# Fitting a minibinder to ribosomal protein S18-alanine N-acetyltransferase

The starting design was a 64-residue minibinder with a short strand, a loop and two helices. Its target was ribosomal protein S18-alanine N-acetyltransferase from Pseudomonadota.

Target sequence: MAHTVRPASPVDASGLAAIDTRVNISPWTETQFAAACAGGEGNHAWALVVEEDGRLEGFVVVSQVLDEATLLSIAIAPPQQRRGLGRLLLSAALARAQRDGAQRCLLEVRETNVAARRLYTENGFALDGVRKNYYPCEGGREDAVLMSKELKGTANECA

Starting binder: MEFTVHPANPEEWYKRQAVYQGEKLVELIKEAIEKGKSPEAMLKLIIEFIEYMKAIYEIFFGDQ

Backbone model:
């Protein structure tokens, strides 16, 4: 088995923060990941990880209320970023969100993050809008692209 | 490395999320009224919103 997707738990928080620090301009802290992984009543935030041979290779963090999920973060550790792990995590997260009652998933992404936007478009996300000057960058600010995907399909359409 | 998506301004994002979720809650309450649901059903919707916003608050600001 080359890699495994599983729910994250608070003991994963330090490993998630380590990955995030390597790949993110504004990384979350270990405490923030622990909060995202805590679980609990309501289950309004959760995460999945992908592992290979016991090594954490990536994560996805989702928040959910009622029929809507929001993709808060997704990251793959270098050097394995081009091996489809992002698609694997995204697909697993959307399946879990749908199972938990979500009918849509929403996200925001930097306009210039072409790889992420391609991943989302290839997985059925559509453009909802743009927030001007939302993300800081060198020399100013850049736009955020808002995207969403419907999740209610086959689960709600049977018989 | 290029797949990271974090709110650029957690405070601004949270405030917008609160407005968005509040508007969604009002829509769901109106739907519940149209369907003849009880006040208890409406209370449960309100509690879901509060618990969600608390969870997000803890993720973005609980480290402070």
């Amino acid at each position: 088995m080359a890699h495994t997707v599983r729910p994250a738990s608070p003991v994963d928080a330090s490993g998630l923060a380590a990955i995030d620090t390597r790949v993110n301009i504004s990384p979350w802290t270990e405490t923030q990941f622990a909060a995202a992984c805590a679980g609990g009543e309501g289950n309004h935030a959760w995460a999945l990880v992908v592992e290979e041979d016991g090594r954490l290779e990536g994560f996805v963090v989702v928040s959910q209320v009622l029929d809507e999920a929001t993709l808060l973060s997704i990251a793959i550790a270098p050097p394995q970023q081009r091996r489809g792990l992002g698609r694997l995590l995204l697909s697993a997260a959307l399946a879990r969100a749908q199972r938990d009652g979500a009918q849509r998933c929403l996200l925001e992404v930097r306009e210039t993050n072409v790889a992420a936007r391609r991943l989302y478009t290839e997985n059925g996300f559509a453009l909802d809008g743009v927030r001007k000057n939302y993300y800081p960058c060198e020399g100013g600010r850049e736009d955020a692209v808002l995207m969403s995907k419907e999740l209610k399909g086959t689960a709600n359409e049977c018989a | 490395m290029e797949f990271t998506v974090h709110p650029a301004n957690p405070e601004e994002w949270y405030k917008r999320q609160a407005v968005y979720q509040g508007e969604k809650l009002v829509e769901l309450i109106k739907e519940a009224i149209e369907k003849g649901k009880s006040p208890e059903a409406m209370l449960k919707l309100i509690i879901e919103f509060i618990e969600y916003m608390k969870a997000i608050y803890e993720i973005f600001f609980g480290d402070q």

The binder's strand paired with the target's backbone at Ile74, and its loop ran past the target's Tyr134 and Tyr135. Its first helix faced the target's Asp67, Glu68 and Glu108, while its second stretched from the target's His44 to Trp28. The structures and binding effects here are a prediction model's presumably reasonable guesses, not measurements.

## The strand, the loop and the helical face

Round 1 changed glutamate 2 to serine. This strand residue had touched the target's Ala115 and made a backbone hydrogen bond to Asn113. Carrying the mutation, the binder was predicted to bind less well. Serine only grazed the target's Val23, suggesting that the longer side chain had helped seat the strand.

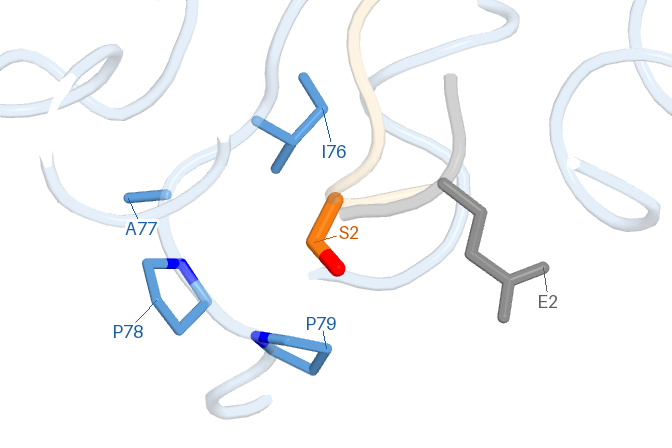
Glutamate 2 to serine near target Ile76 and Pro78, with the old binder overlaid on the new pose, the old side chain gray, the new one orange and target residues blue. In every panel, a dashed line is a polar contact in that particular model; the text counts only contacts that most of the models share.

Round 2 combined alanine 8 to glycine, glutamate 51 to tyrosine and tyrosine 52 to leucine. Ala8 had rested on the target's Tyr134 and Tyr135, Glu51 had brushed its His44, and Tyr52 had lain against its His44 and Ser63 through Val65. Owing to these mutations, the predicted complex weakened greatly. No reliable pose emerged, leaving the cause uncertain.

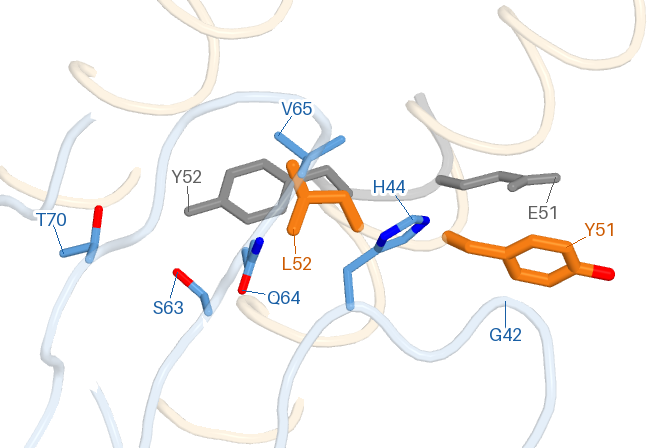
Tyrosine 52 to leucine and glutamate 51 to tyrosine, near target His44, Ser63 and Val65.

Round 3 changed histidine 6 to leucine, replacing a loop residue hydrogen-bonded to the target's Asp20, Asn24, Trp28 and Ser73. What this did to predicted binding was essentially nothing. Leucine settled against the target's Leu72 and Glu108 and paired with Leu72's backbone, perhaps offsetting the lost bonds.

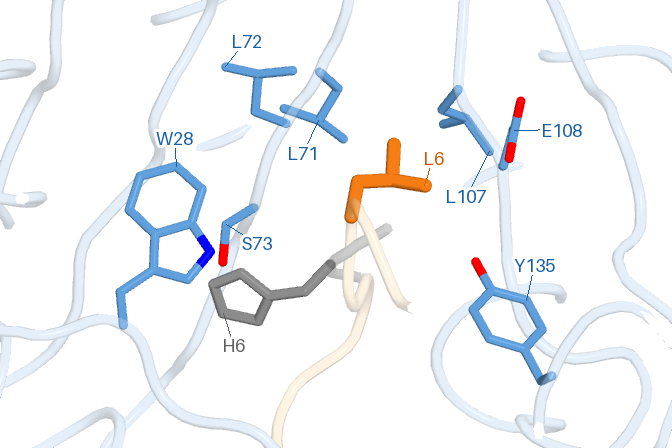
Histidine 6 to leucine among target Trp28, Leu72, Ser73 and Glu108.

Round 4 brought tyrosine 20 to asparagine, glutamate 48 to phenylalanine and isoleucine 59 to leucine. These helix residues had met the target at Glu68, at His44 and Leu66, and at Trp28, Gln32, Ala35 and Ala36, respectively. With the mutations, the modelled complex seemed more loosely bound. Asn20 found no stable partner, Phe48 lost a hydrogen bond, and Leu59 left the target's alanines. Any could have contributed.

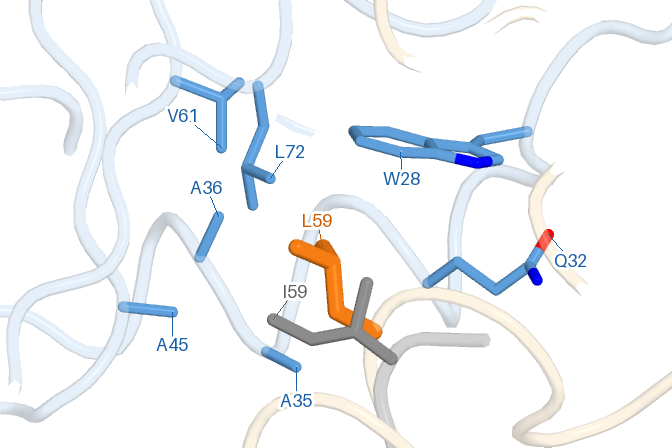
Isoleucine 59 to leucine beside target Trp28, Gln32, Ala35 and Ala36.

Round 5 tested glutamate 48 to phenylalanine alone. Glu48 had hydrogen-bonded to the target's His44 and leaned on Leu66. Carrying the ring, the binder was impaired in predicted binding. Phenylalanine covered the target's His44, Val65 and Leu66, but packing apparently could not replace a polar contact.

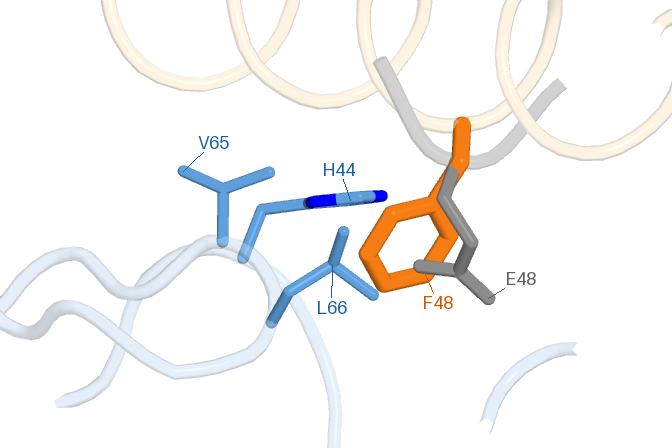
Glutamate 48 to phenylalanine against target His44, Val65 and Leu66.

## The N-terminus and the first helix

Round 6 changed methionine 1, which lay against the target's Val23, to phenylalanine. Owing to this mutation, the computed complex weakened. The ring moved to the target's Gln81 and Ala115, while binder Thr4 and His6 lost hydrogen bonds, so its bulk may have displaced the strand.

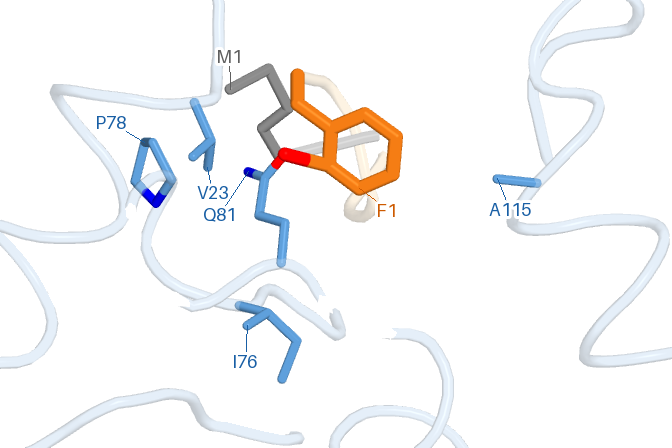
Methionine 1 to phenylalanine near target Val23, Gln81 and Ala115.

Round 7 combined phenylalanine 3 to glutamine, threonine 4 to glycine and asparagine 9 to tyrosine. Phe3 had nestled among the target's Ile74, Ile76, Ala115, Ala116 and Leu119, Thr4 had paired with Ile74, and Asn9 had skimmed Tyr134. The variant reduced predicted binding. Tyr9 hydrogen-bonded to the target's Tyr134 and Arg141, but Gln3 and Gly4 hardly engaged. Losing both hydrophobic packing and strand pairing probably outweighed the gain.

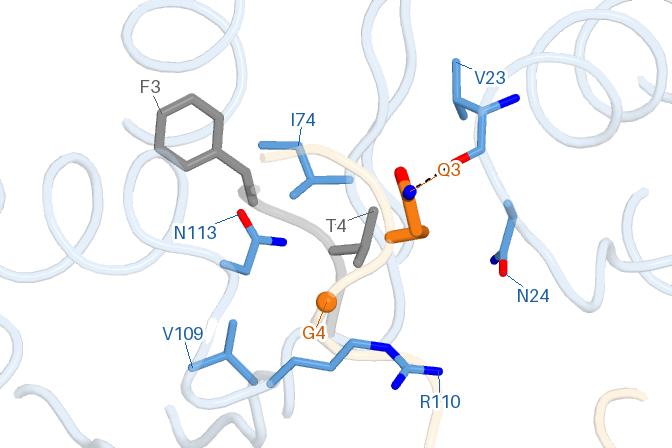
Phenylalanine 3 to glutamine and threonine 4 to glycine near target Asn24, Ile74 and Val109, with the old binder overlaid on the new pose.

Round 8 made tyrosine 20 to arginine, leucine 28 to glycine and phenylalanine 60 to leucine. The old residues had, in turn, hydrogen-bonded to the target's Glu68, brushed Leu66 and rested on Trp28. With these mutations, the modelled complex seemed looser. Arg20 formed a salt bridge with the target's Glu68 but approached the like-charged Arg104. Gly28 made no lasting contact, and Leu60 left the target's Trp28. No single cause stood out.

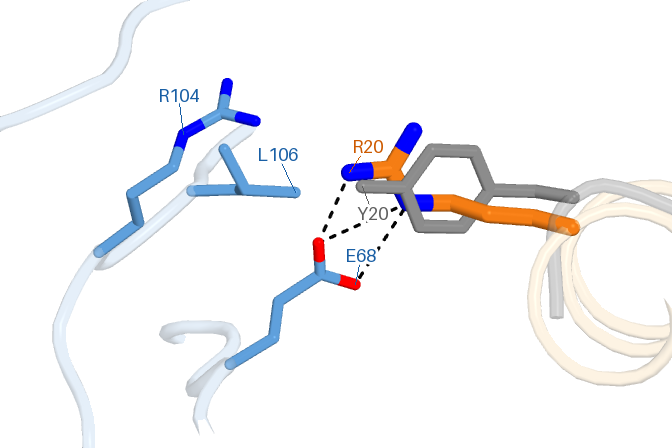
Tyrosine 20 to arginine beside target Glu68, Arg104 and Leu106.

Round 9 introduced asparagine 9 to histidine, glutamate 12 to tyrosine and lysine 24 to arginine. Asn9 and Glu12 had grazed the target's Tyr134, and Lys24 had formed a salt bridge with its Asp67. Carrying all three, the binder was expected to bind less well. Both new rings met the target's Tyr134, and Arg24 kept the bridge and added Leu66, so the contacts did not explain the decline.

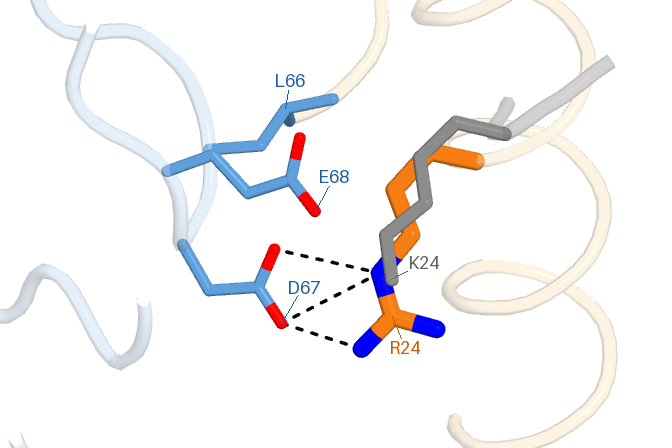
Lysine 24 to arginine near target Leu66, Asp67 and Glu68.

## Around the binder's loop

Round 10 changed alanine 8, against the target's Tyr134 and Tyr135, to proline. Owing to this mutation, the predicted complex strengthened, and the variant became the best design so far. Proline kept both tyrosines and reached the target's Pro136, while binder Phe3 gained backbone pairing with target Ile74. Proline packs well against aromatic rings and may also have stiffened the loop.

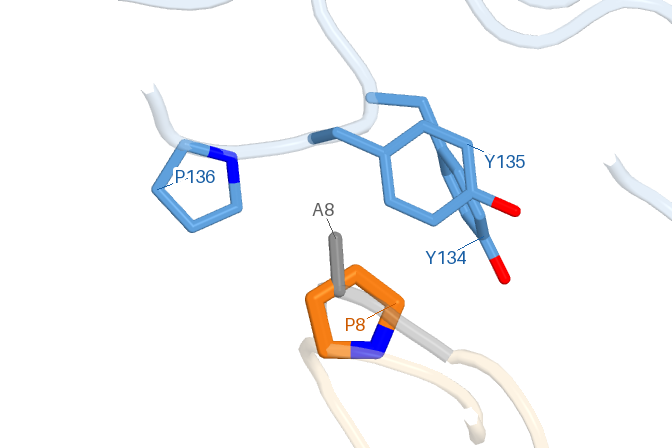
Alanine 8 to proline against target Tyr134, Tyr135 and Pro136.

Round 11 changed glutamate 12, a first-helix residue just reaching the target's Tyr134, to aspartate. The effect on computed binding was essentially nil, and glutamate stayed. Aspartate made no steady contact, suggesting that the original touch had mattered little.

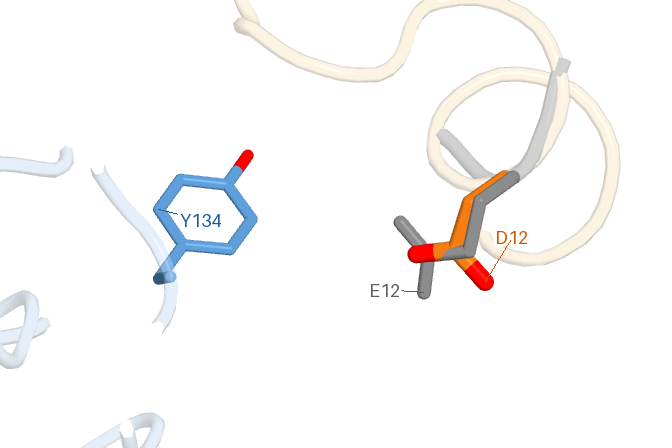
Glutamate 12 to aspartate near target Tyr134.

Round 12 changed valine 5, by now against the target's Asn24 and Tyr135, to glutamate. With this mutation, the modelled complex seemed more tightly bound, and it was carried forward. Glutamate kept the target's Tyr135 and formed a salt bridge with its Arg110, the likely source of the gain.

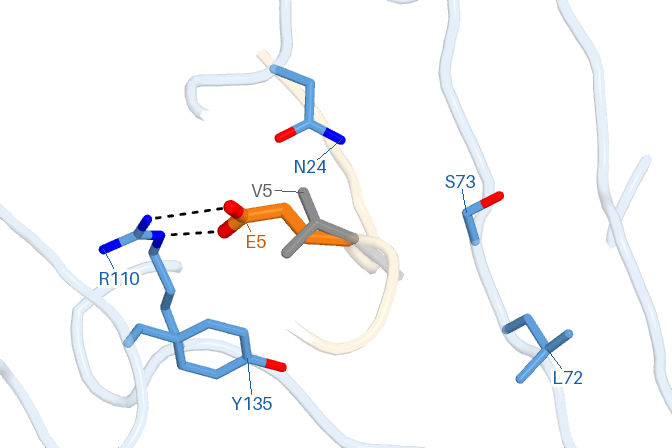
Valine 5 to glutamate near target Asn24, Arg110 and Tyr135.

Round 13 combined threonine 4 to glutamine, histidine 6 to lysine and glutamate 48 to glutamine. In the best design so far, Thr4 bonded to the target's Ile74, Glu108 and Tyr120, His6 to its Asp20, Leu72 and Ser73, and Glu48 to its Leu66 backbone. Carrying these mutations, the binder was impaired in predicted binding. The glutamines preserved those bonds, whereas Lys6 traded its set for the backbone of target Ser26, making it a plausible but unproven cause.

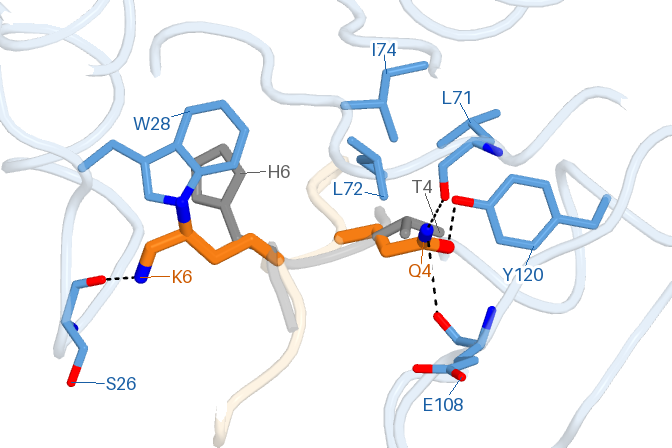
Threonine 4 to glutamine and histidine 6 to lysine among target Ser26, Trp28, Ile74 and Tyr120.

## The helices and the loop's center

Round 14 brought lysine 24 to arginine, glutamate 48 to aspartate and glutamate 51 to tyrosine. Lys24 had formed salt bridges with the target's Asp67 and Glu68, Glu48 had lain against its His44, Val65 and Leu66, and Glu51 had skimmed its Gly42 and His44. Owing to these mutations, the computed complex strengthened, and all three were kept. Arg24 retained target Asp67, Asp48 hydrogen-bonded to target His44, and Tyr51 packed against and bonded to target Glu41. The new polar contacts may have helped, but Arg24 and Tyr51 had also appeared in poorer combinations, and no mutation could be credited alone.

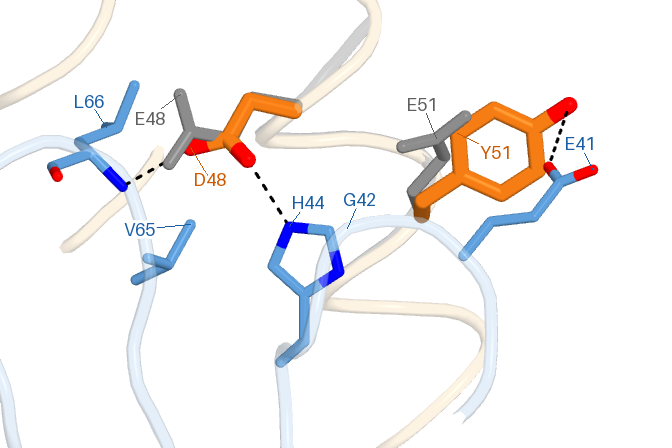
Glutamate 48 to aspartate and glutamate 51 to tyrosine near target Glu41, His44 and Leu66.

Round 15 changed phenylalanine 60, resting on the target's Trp28, to leucine. This reduced predicted binding sharply. Leucine found no steady partner, and binder Tyr51 lost target Glu41, suggesting that the aromatic contact had steadied the whole second helix.

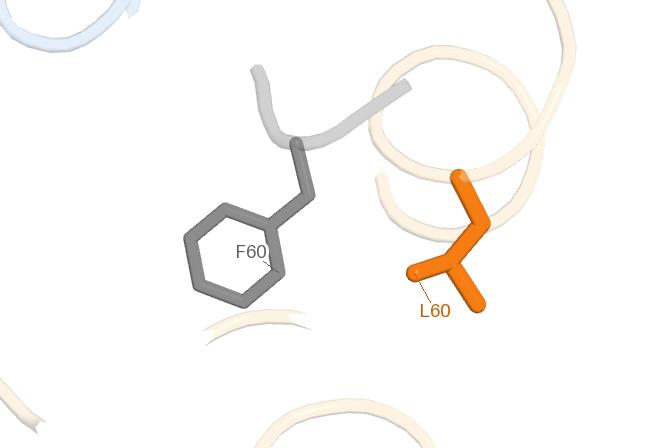
Phenylalanine 60 to leucine, with the old binder overlaid on the new pose and no target residue near enough to draw.

Round 16 changed isoleucine 59, tucked against the target's Trp28, Ala35 and Ala36, to glutamine. With this mutation, the modelled complex seemed less tightly bound. Glutamine bonded to the backbone of target Gln32 but kept only Ala35 of that patch, probably a poor exchange for nonpolar packing.

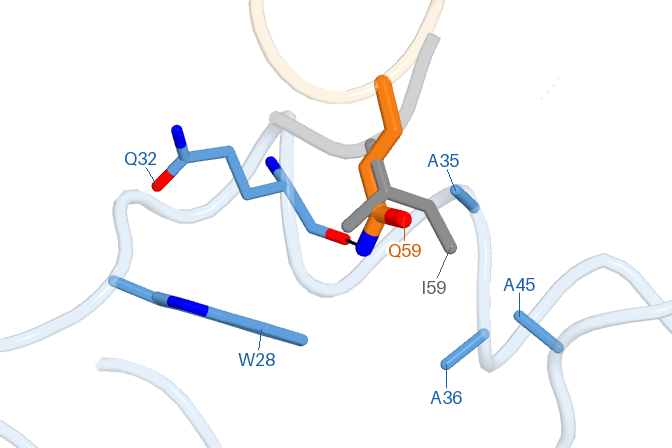
Isoleucine 59 to glutamine beside target Trp28, Gln32, Ala35 and Ala36.

Round 17 changed proline 7, which sat on the target's Leu72, to glutamate. Carrying it, the binder was greatly impaired in predicted binding. Glutamate bonded to the target's Tyr134 but lay near its Glu108, and binder Met1 and Phe3 lost their backbone pairing. Charge repulsion and a looser loop were both plausible causes.

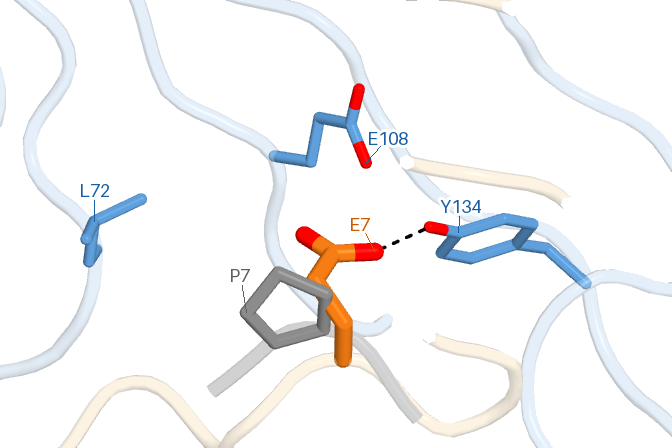
Proline 7 to glutamate near target Leu72, Glu108 and Tyr134.

## What the target favors

The best design came from round 14 and carried Glu5, Pro8, Arg24, Asp48 and Tyr51. It was predicted to bind far better than the start, with a confidently modelled interface.

Final binder: MEFTEHPPNPEEWYKRQAVYQGERLVELIKEAIEKGKSPEAMLKLIIDFIYYMKAIYEIFFGDQ

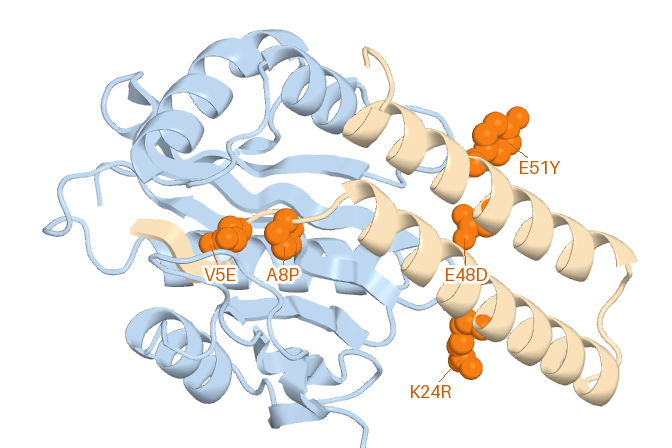
The final complex, with the target pale blue, the binder pale orange and side chains that differ from the start as orange spheres.

The predictions favor a binder strand paired with the target's Ile74 and Ile76, retaining Met1, Glu2, a large hydrophobic residue at 3 and a hydrogen-bonding one at 4. In the binder's loop, they favor an acid at 5 for target Arg110 and prolines at 7 and 8 for target Leu72 and Tyr134 through Pro136. Position 6 accepted histidine or leucine.

On the binder's helices, they favor Ile59 and aromatic Phe60 against target Trp28. Evidence from combined mutations also supports Tyr20 and a basic residue at 24 by target Glu68 and Asp67, plus a short acid at 48 and tyrosines at 51 and 52 around target His44. They disfavor phenylalanine at binder positions 1 or 48, an acid at 7, and smaller or polar replacements facing the target's Trp28 at 59 and 60.